# A nanobody against a helical face of an ANTAR domain protein

The target, an ANTAR domain-containing protein from Sphingomonas: MTHYTQADLEMADRHIAEGECHIVQQEALITRLRMHALSTEEAEKLLALFNSTQTGHRAHRVAIAAALEADALSADSDEVAPRFRDDRAP

The starting binder, a nanobody numbered sequentially along its chain: EVQLVESGGGLVQTGDSLRLSCAASGSTYEGYLWAWFRQAPGKQRELVARVTFDGTKYYADFAKVRFTISRDTAKQTVYLQMSSLRPEDTAVYYCAVMFGNKMYWGQGTQVTVSS

Modelled complex:
């Protein structure tokens, strides 16, 4: 079981924010190339890579968030002892 | 160099609408892409919406239905129309623009949505 922390979630958020800036910059480059009637083919290929990478970052954040939520639920249920903890009433 | 000034932020109630503006001045370059970002306390800055010079728009999932980005090219101004505001929309909203190969940022405008 992969153990994630709040720091991992913050790092994932940082990667997503950086990826958004890269996509913004690449879209601006493509727009500039079109305005000057220059080829956009290579720039569009790189944008596709940035979008694919961004999808990966978002998926990773989803996994981290789900793991942190699962850890929190497990901590809450630790007080539910197995029946053999004896018969002390609630 | 390029100066960006956001305006239109403020304190509003859940369900209200608000229109943010961002005006650019001092540039001889055409803006290739305008964007709105936001940052809530303790969180990373996140993209809200962007629009390219040719009019192509992109919205983050949380903004797709409720927010509209637009621009007035003659005034070098970009807008963010926000509708059906919720407390989770509370953040500092920043505008950004790409001129040449550099991204310029505004100082931000606070939006606070109360219950």
């Amino acid at each position: 079981m992969t153990h994630y922390t709040q720091a991992d979630l913050e790092m994932a958020d940082r990667h997503i924010a950086e990826g958004e800036c890269h996509i913004v910059q690449q879209e601006a480059l493509i727009t500039r190339l079109r305005m000057h009637a220059l080829s956009t083919e290579e720039a569009e290929k790189l944008l596709a890579l940035f979008n694919s990478t961004q999808t990966g970052h978002r998926a990773h954040r989803v996994a981290i968030a789900a793991a942190l939520e699962a850890d929190a639920l497990s901590a809450d249920s630790d007080e539910v002892a197995p029946r053999f903890r004896d018969d002390r009433a609630p | 160099e390029v100066q960006l000034v956001e305006s239109g932020g403020g304190l509003v109630q859940t369900g209200d609408s608000l229109r943010l503006s961002c005006a650019a001045s001092g540039s001889t370059y055409e803006g290739y892409l305008w964007a709105w970002f936001r940052q809530a306390p303790g969180k990373q800055r996140e993209l809200v919406a962007r629009v390219t010079f040719d009019g192509t728009k992109y919205y983050a999932d949380f903004a797709k239905v409720r927010f509209t980005i637009s621009r007035d090219t003659a005034k070098q101004t970009v807008y963010l129309q926000m509708s059906s505001l919720r407390p989770e929309d509370t953040a500092v909203y920043y505008c950004a623009v790409m001129f040449g190969n550099k991204m310029y940022w505004g100082q931000g405008t606070q939006v606070t949505v109360s219950s």

The site is helical and runs from target Glu10 to His36. Small or hydrophobic residues (Cys21, Val24, Ala28, Met35) lie among charged ones (Glu20, Glu27, Arg32), and all three binder CDRs and part of the framework touch this face. Every structure and binding outcome here is computed, with no experimental measurement behind it. Each candidate is built on the incumbent, the best design so far, and compared with it.

## The CDR3 loop

We begin with N101P, where binder Asn101 only grazes target Arg32. The modeled complex suggests that this replacement tightens binding, and it is carried forward. Pro101 makes no steady contact, though binder Thr52 now meets target Thr31. Proline restricts the backbone, so it may help by stiffening the loop.

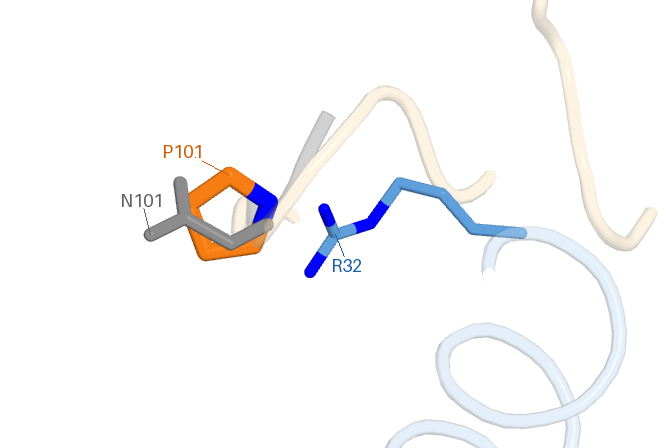
N101P near target Arg32, with the old side chain gray, the new one orange and target residues blue, as in all close-ups. In every panel, a dashed line is a polar contact in that particular model; the text goes by what most predictions agree on, which may be fewer bonds.

## CDR1 and its neighbors

Binder Tyr32 lies against target Ala28, Thr31, Arg32 and Met35. With Y32W, predicted affinity falls sharply. No reliable pose emerges, so there are no contacts to explain why.

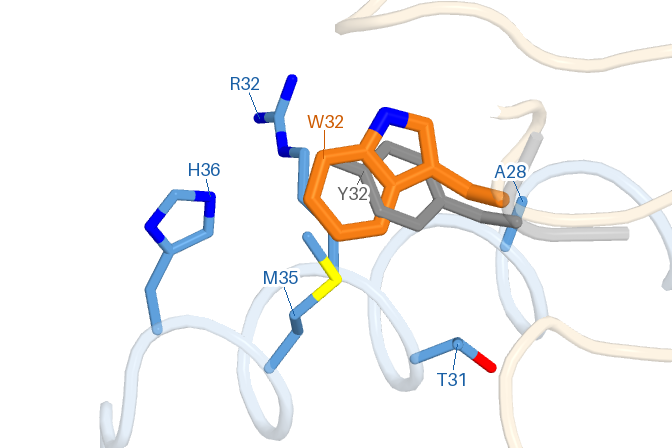
Y32W with target Ala28, Thr31, Arg32 and Met35.

Next door, binder Leu33 covers target Val24, Glu27 and Ala28. The L33I variant is predicted to bind far worse, and its placement is uncertain. Isoleucine is just as hydrophobic but branches closer to the backbone, so shape may matter here.

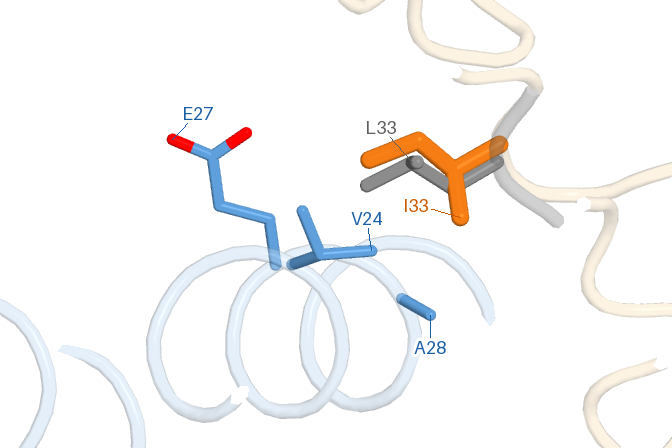
L33I with target Val24, Glu27 and Ala28.

The binder is next altered by Y32L, removing the ring that spans target Ala28 to Met35. Its predicted grip loosens greatly, and no dependable complex forms. Hydrophobicity alone does not seem to secure this incumbent's pose.

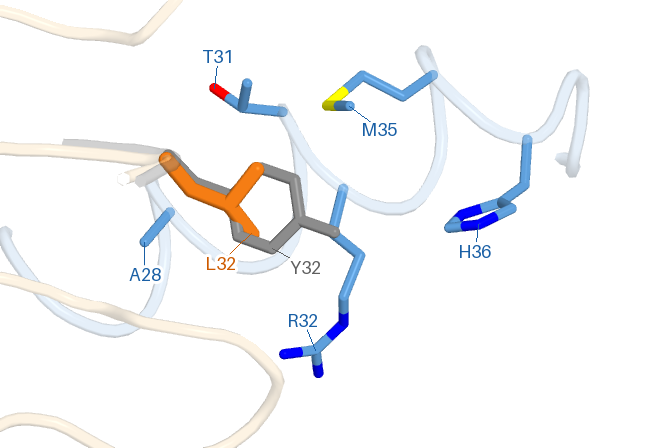
Y32L with target Ala28, Thr31, Arg32 and Met35.

One candidate pairs L33K with D54W. Binder Leu33 sits on the patch around target Val24, while Asp54 in CDR2 forms a salt bridge with target Arg34. Modeling suggests much looser binding, with no settled pose. Burying a charge and removing a bridge could each be costly.

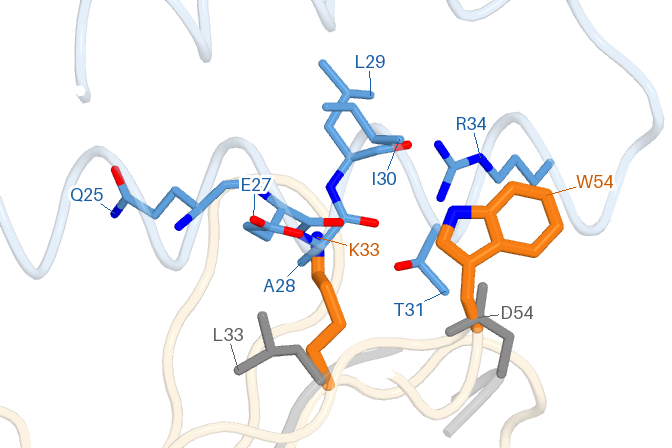
L33K and D54W laid onto the incumbent's pose, with target Glu27, Ala28 and Arg34.

Y32F and T52S each trim a binder residue that touches target Thr31, removing a hydroxyl and a methyl group respectively. Predicted affinity drops steeply, and the complex cannot be placed with confidence. The pair alone cannot tell us which loss matters.

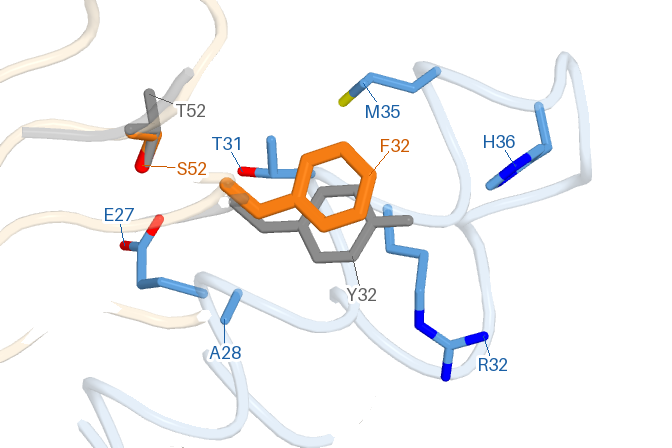
Y32F and T52S laid onto the incumbent's pose, with target Ala28, Thr31, Arg32 and Met35.

## CDR2 and the middle of the helix

T52S by itself tests binder Thr52 against target Thr31. This variant is also expected to bind far worse and lacks a trustworthy pose. The methyl group may support packing or loop shape. Since T52S suffices for a large loss, the effect of Y32F remains unknown.

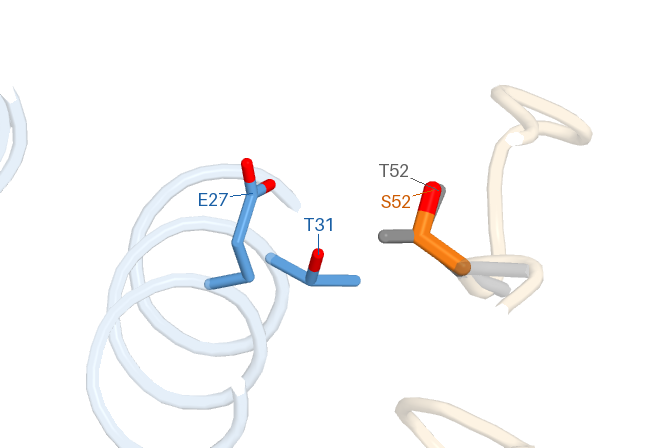
T52S laid onto the incumbent's pose, with target Glu27 and Thr31.

R50I and F53D alter binder Arg50, which bridges to target Glu27, and Phe53, which rests on target Met35. The computed grip weakens greatly, leaving no clear arrangement. Isoleucine cannot pair with a carboxylate and aspartate is a poor partner for methionine, so either may contribute.

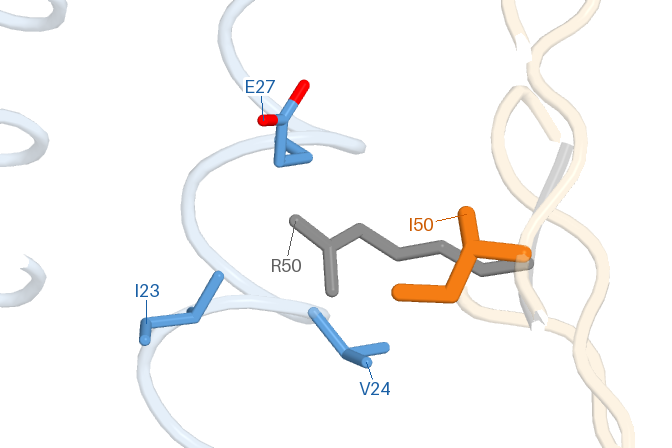
R50I laid onto the incumbent's pose, with target Ile23, Val24 and Glu27.

Y32E with F53K puts charges in place of both binder rings that touch target Met35. The model suggests far looser binding and offers no credible pose. Losing both nonpolar partners of the methionine at once is a plausible cause.

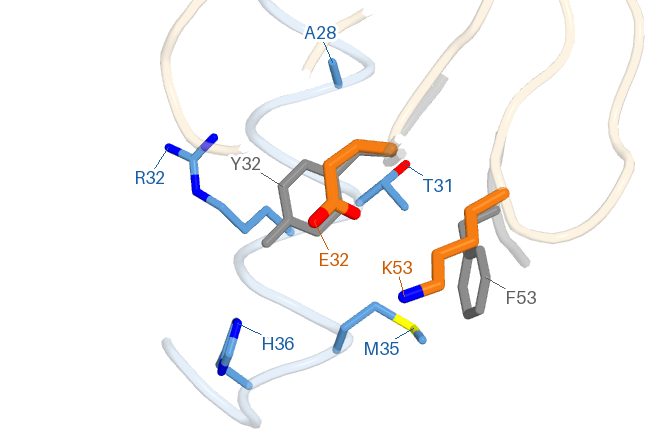
Y32E and F53K with target Ala28, Thr31, Arg32 and Met35.

## Around target Ala28

Y32D and M98F change two binder residues that share target Ala28; Met98, in CDR3, also touches target Gln25. Predicted affinity falls a long way, and the pose is unresolved. Phenylalanine might crowd the helix, but we cannot separate its effect from the aspartate's.

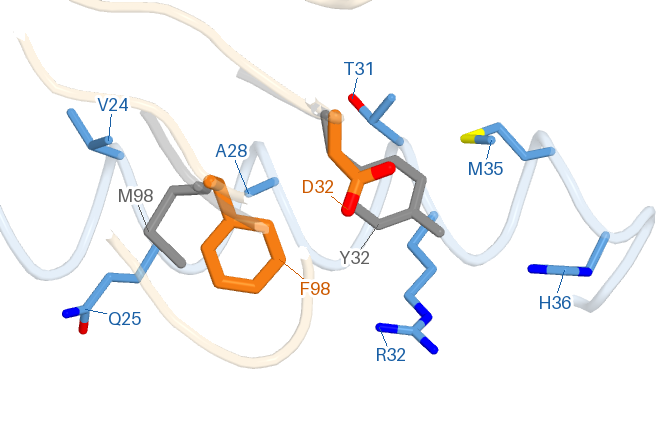
Y32D and M98F with target Gln25, Ala28, Arg32 and Met35.

M98P replaces the same methionine over target Gln25 and Ala28. This variant is predicted to bind far better and becomes the incumbent. Pro98 keeps both contacts and adds target Val24, which binder Phe37 now reaches too. The backbone of binder Pro101 hydrogen-bonds to target Gln25, while the bridge from binder Asp54 to target Arg34 disappears. A compact, rigid residue probably lets CDR3 seat more snugly.

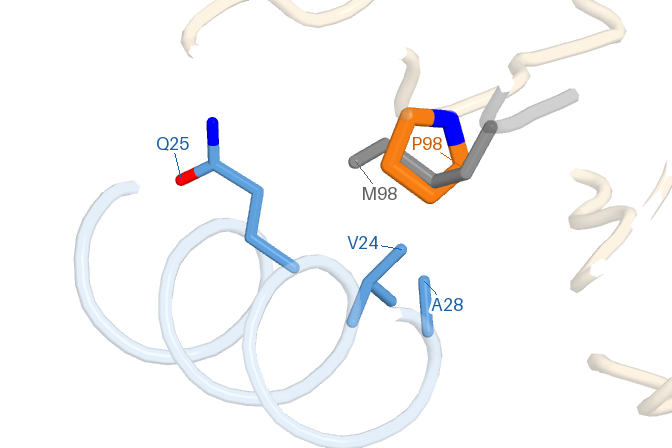
M98P with target Val24, Gln25 and Ala28.

L33P puts proline at the binder position covering target Val24, Glu27 and Ala28. The modeled grip is much weaker. Pro33 misses Val24 and the pose shifts, taking binder Tyr32 off target Thr31, Arg32 and Met35. Binder Arg50 gains a bridge to target Glu20, apparently too little to compensate.

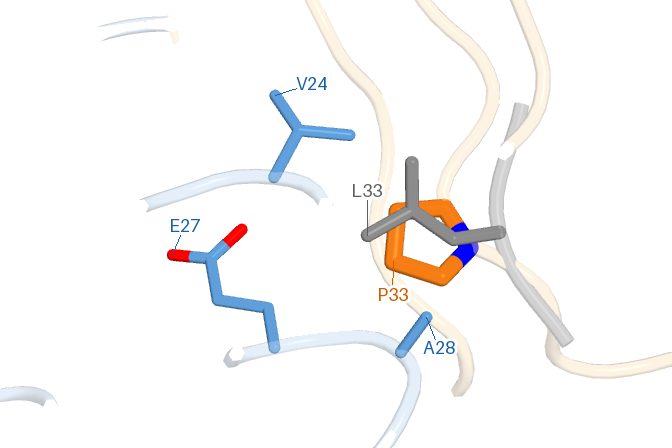
L33P with target Val24, Glu27 and Ala28.

E30W and L33F enlarge binder Glu30, which has no steady contact, and Leu33 over target Val24. The modeled complex suggests much looser binding. Yet Phe33 keeps leucine's partners, Trp30 finds none, and binder Phe53 adds target Thr31. The contacts do not explain this loss.

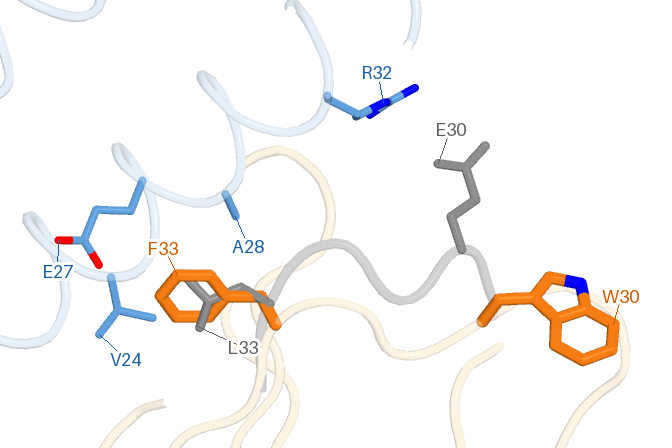
E30W and L33F with target Val24, Glu27, Ala28 and Arg32.

## Target Glu27 and the Met35 end

Y32W now appears with Y58R. In this incumbent, binder Tyr32 touches target Thr31, Arg32 and Met35, while Tyr58 in CDR2 has no steady partner. Predicted affinity rises, and both replacements are carried forward.

Trp32 adds target Ala28 and His36, and Arg58 forms a salt bridge with target Glu27. Binder Leu47 and Arg50 meet target Val24 as Phe37 leaves it. Broader coverage and charge pairing may both help, but neither is isolated. Y32W fared badly earlier, so its effect appears to depend on the rest of the binder.

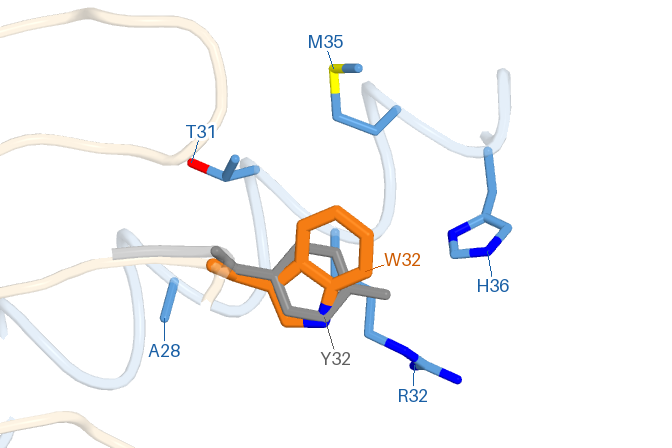
Y32W with target Ala28, Thr31, Arg32, Met35 and His36.

L33D brings an acid to the binder position over target Val24, Glu27 and Ala28. The variant is predicted to bind worse. Asp33 keeps only Ala28 of these and, like binder Glu30, bridges to target Arg32. Binder Trp32 loses Ala28, Arg32 and Met35, so the new bridges seem not to repay the lost packing.

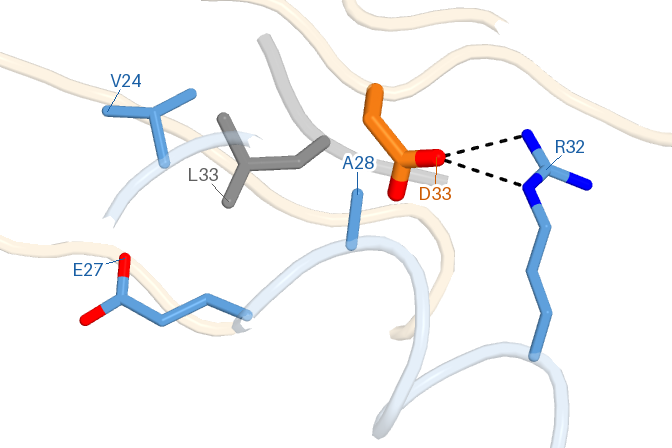
L33D with target Val24, Glu27, Ala28 and Arg32.

R50F and K102T alter binder Arg50, which touches target Val24 and bridges to Glu27, and Lys102, which brushes target Gln25. The predicted grip loosens greatly. The binder adopts a different pose, with its Phe50 on target Leu49 and its Thr102 skimming target Gln26, Leu46 and Phe50. Losing the bridge may unseat it, though K102T could contribute.

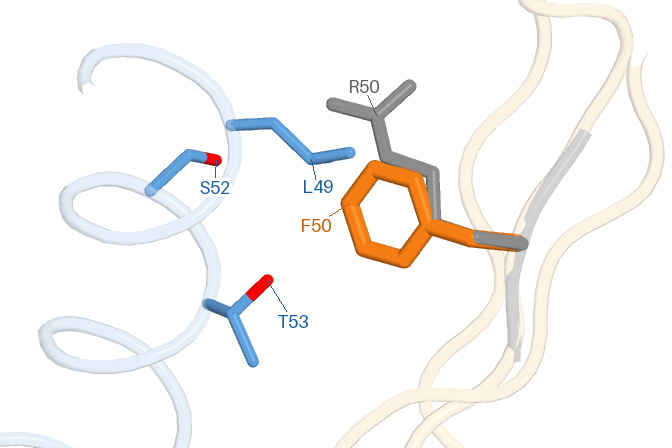
R50F with target Leu49, Ser52 and Thr53, the old binder laid onto the new pose.

F53W and R58F replace the binder's Phe53 on target Met35 and its Arg58 on target Glu27. Modeling suggests far looser binding. Trp53 only grazes target Thr31, Phe58 has no steady partner, and binder Leu47 and Arg50 leave target Val24. Either the lost packing or the lost bridge could be responsible.

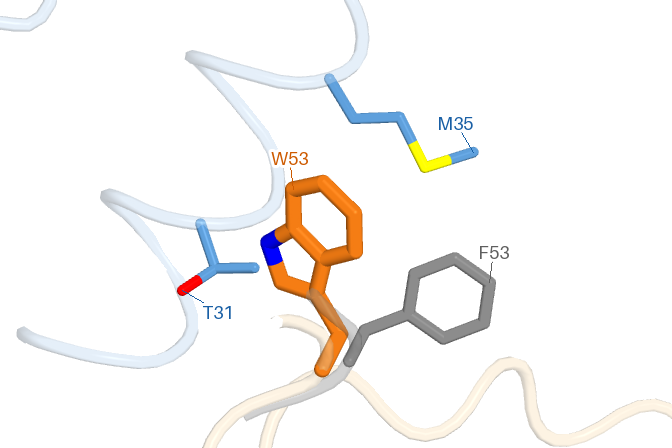
F53W with target Thr31 and Met35.

W32V shrinks the binder side chain that covers target Ala28, Thr31, Arg32, Met35 and His36. Predicted affinity stays about where it was, and the incumbent stands. Val32 keeps all but His36, suggesting that a large ring is dispensable in this background.

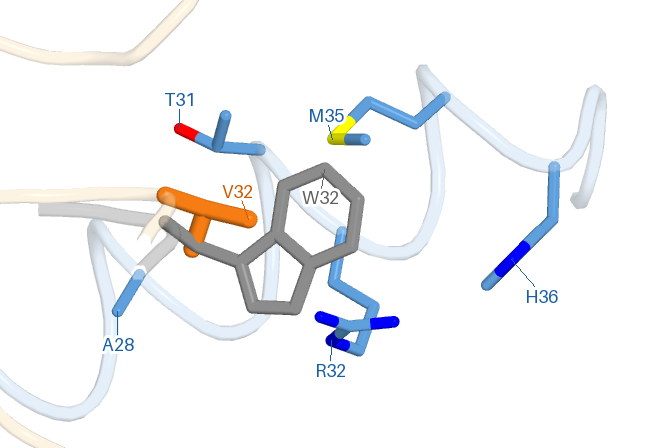
W32V with target Ala28, Thr31, Arg32, Met35 and His36.

W32E places an acid on that same stretch of the target. The variant is expected to bind about as well, and the incumbent remains. Glu32 gives up target Met35 and His36 but bridges to Arg32, while binder Glu30 picks up Met35. These gains may offset the losses.

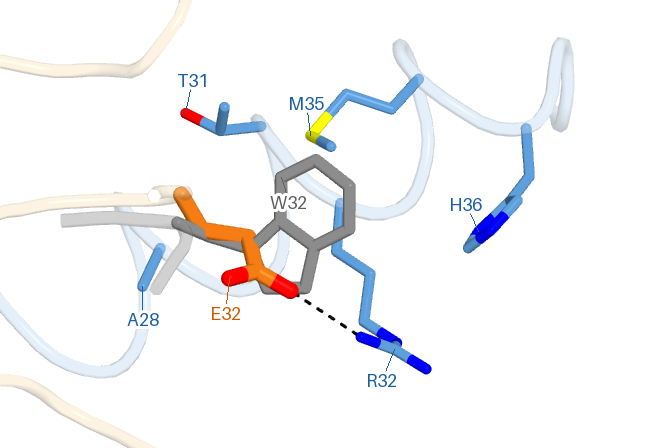
W32E with target Ala28, Thr31, Arg32, Met35 and His36.

## What the target wants

The best design carries Y32W, Y58R, M98P and N101P, and is predicted to bind far better than the starting nanobody: EVQLVESGGGLVQTGDSLRLSCAASGSTYEGWLWAWFRQAPGKQRELVARVTFDGTKRYADFAKVRFTISRDTAKQTVYLQMSSLRPEDTAVYYCAVPFGPKMYWGQGTQVTVSS

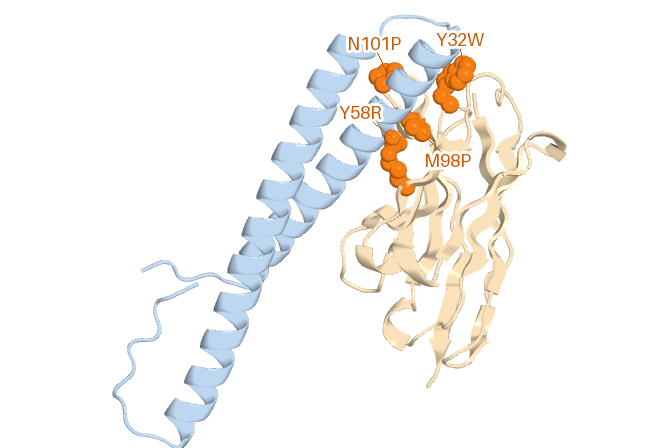
The whole final complex, with the target pale blue, the binder pale orange and the changed side chains as orange spheres.

The predictions favor close nonpolar packing around target Val24 and Ala28. Binder Leu33 supplies it, and every candidate that changes this leucine fares worse. In CDR3, prolines at 98 and 101 each help, the first packing against the helix and the second offering a backbone hydrogen bond to target Gln25. The binder's framework extends the interface, with Phe37 and Trp105 on target Cys21, Leu47 on Glu20 and Val24, and Gln44 on Asp13 and Arg14.

The models also favor positive charge facing target Glu27, from binder Arg50 and Arg58, and an aromatic Phe53 on target Met35, although these positions change only in pairs of replacements. Binder Thr52 is preferred to serine beside target Thr31. Binder position 32 is sensitive in the early background, yet accepts tryptophan, valine or glutamate once Pro98 and Arg58 are present. The predictions argue against stripping the arginines from target Glu27, or trading the packing at the center of the site for salt bridges at its edge.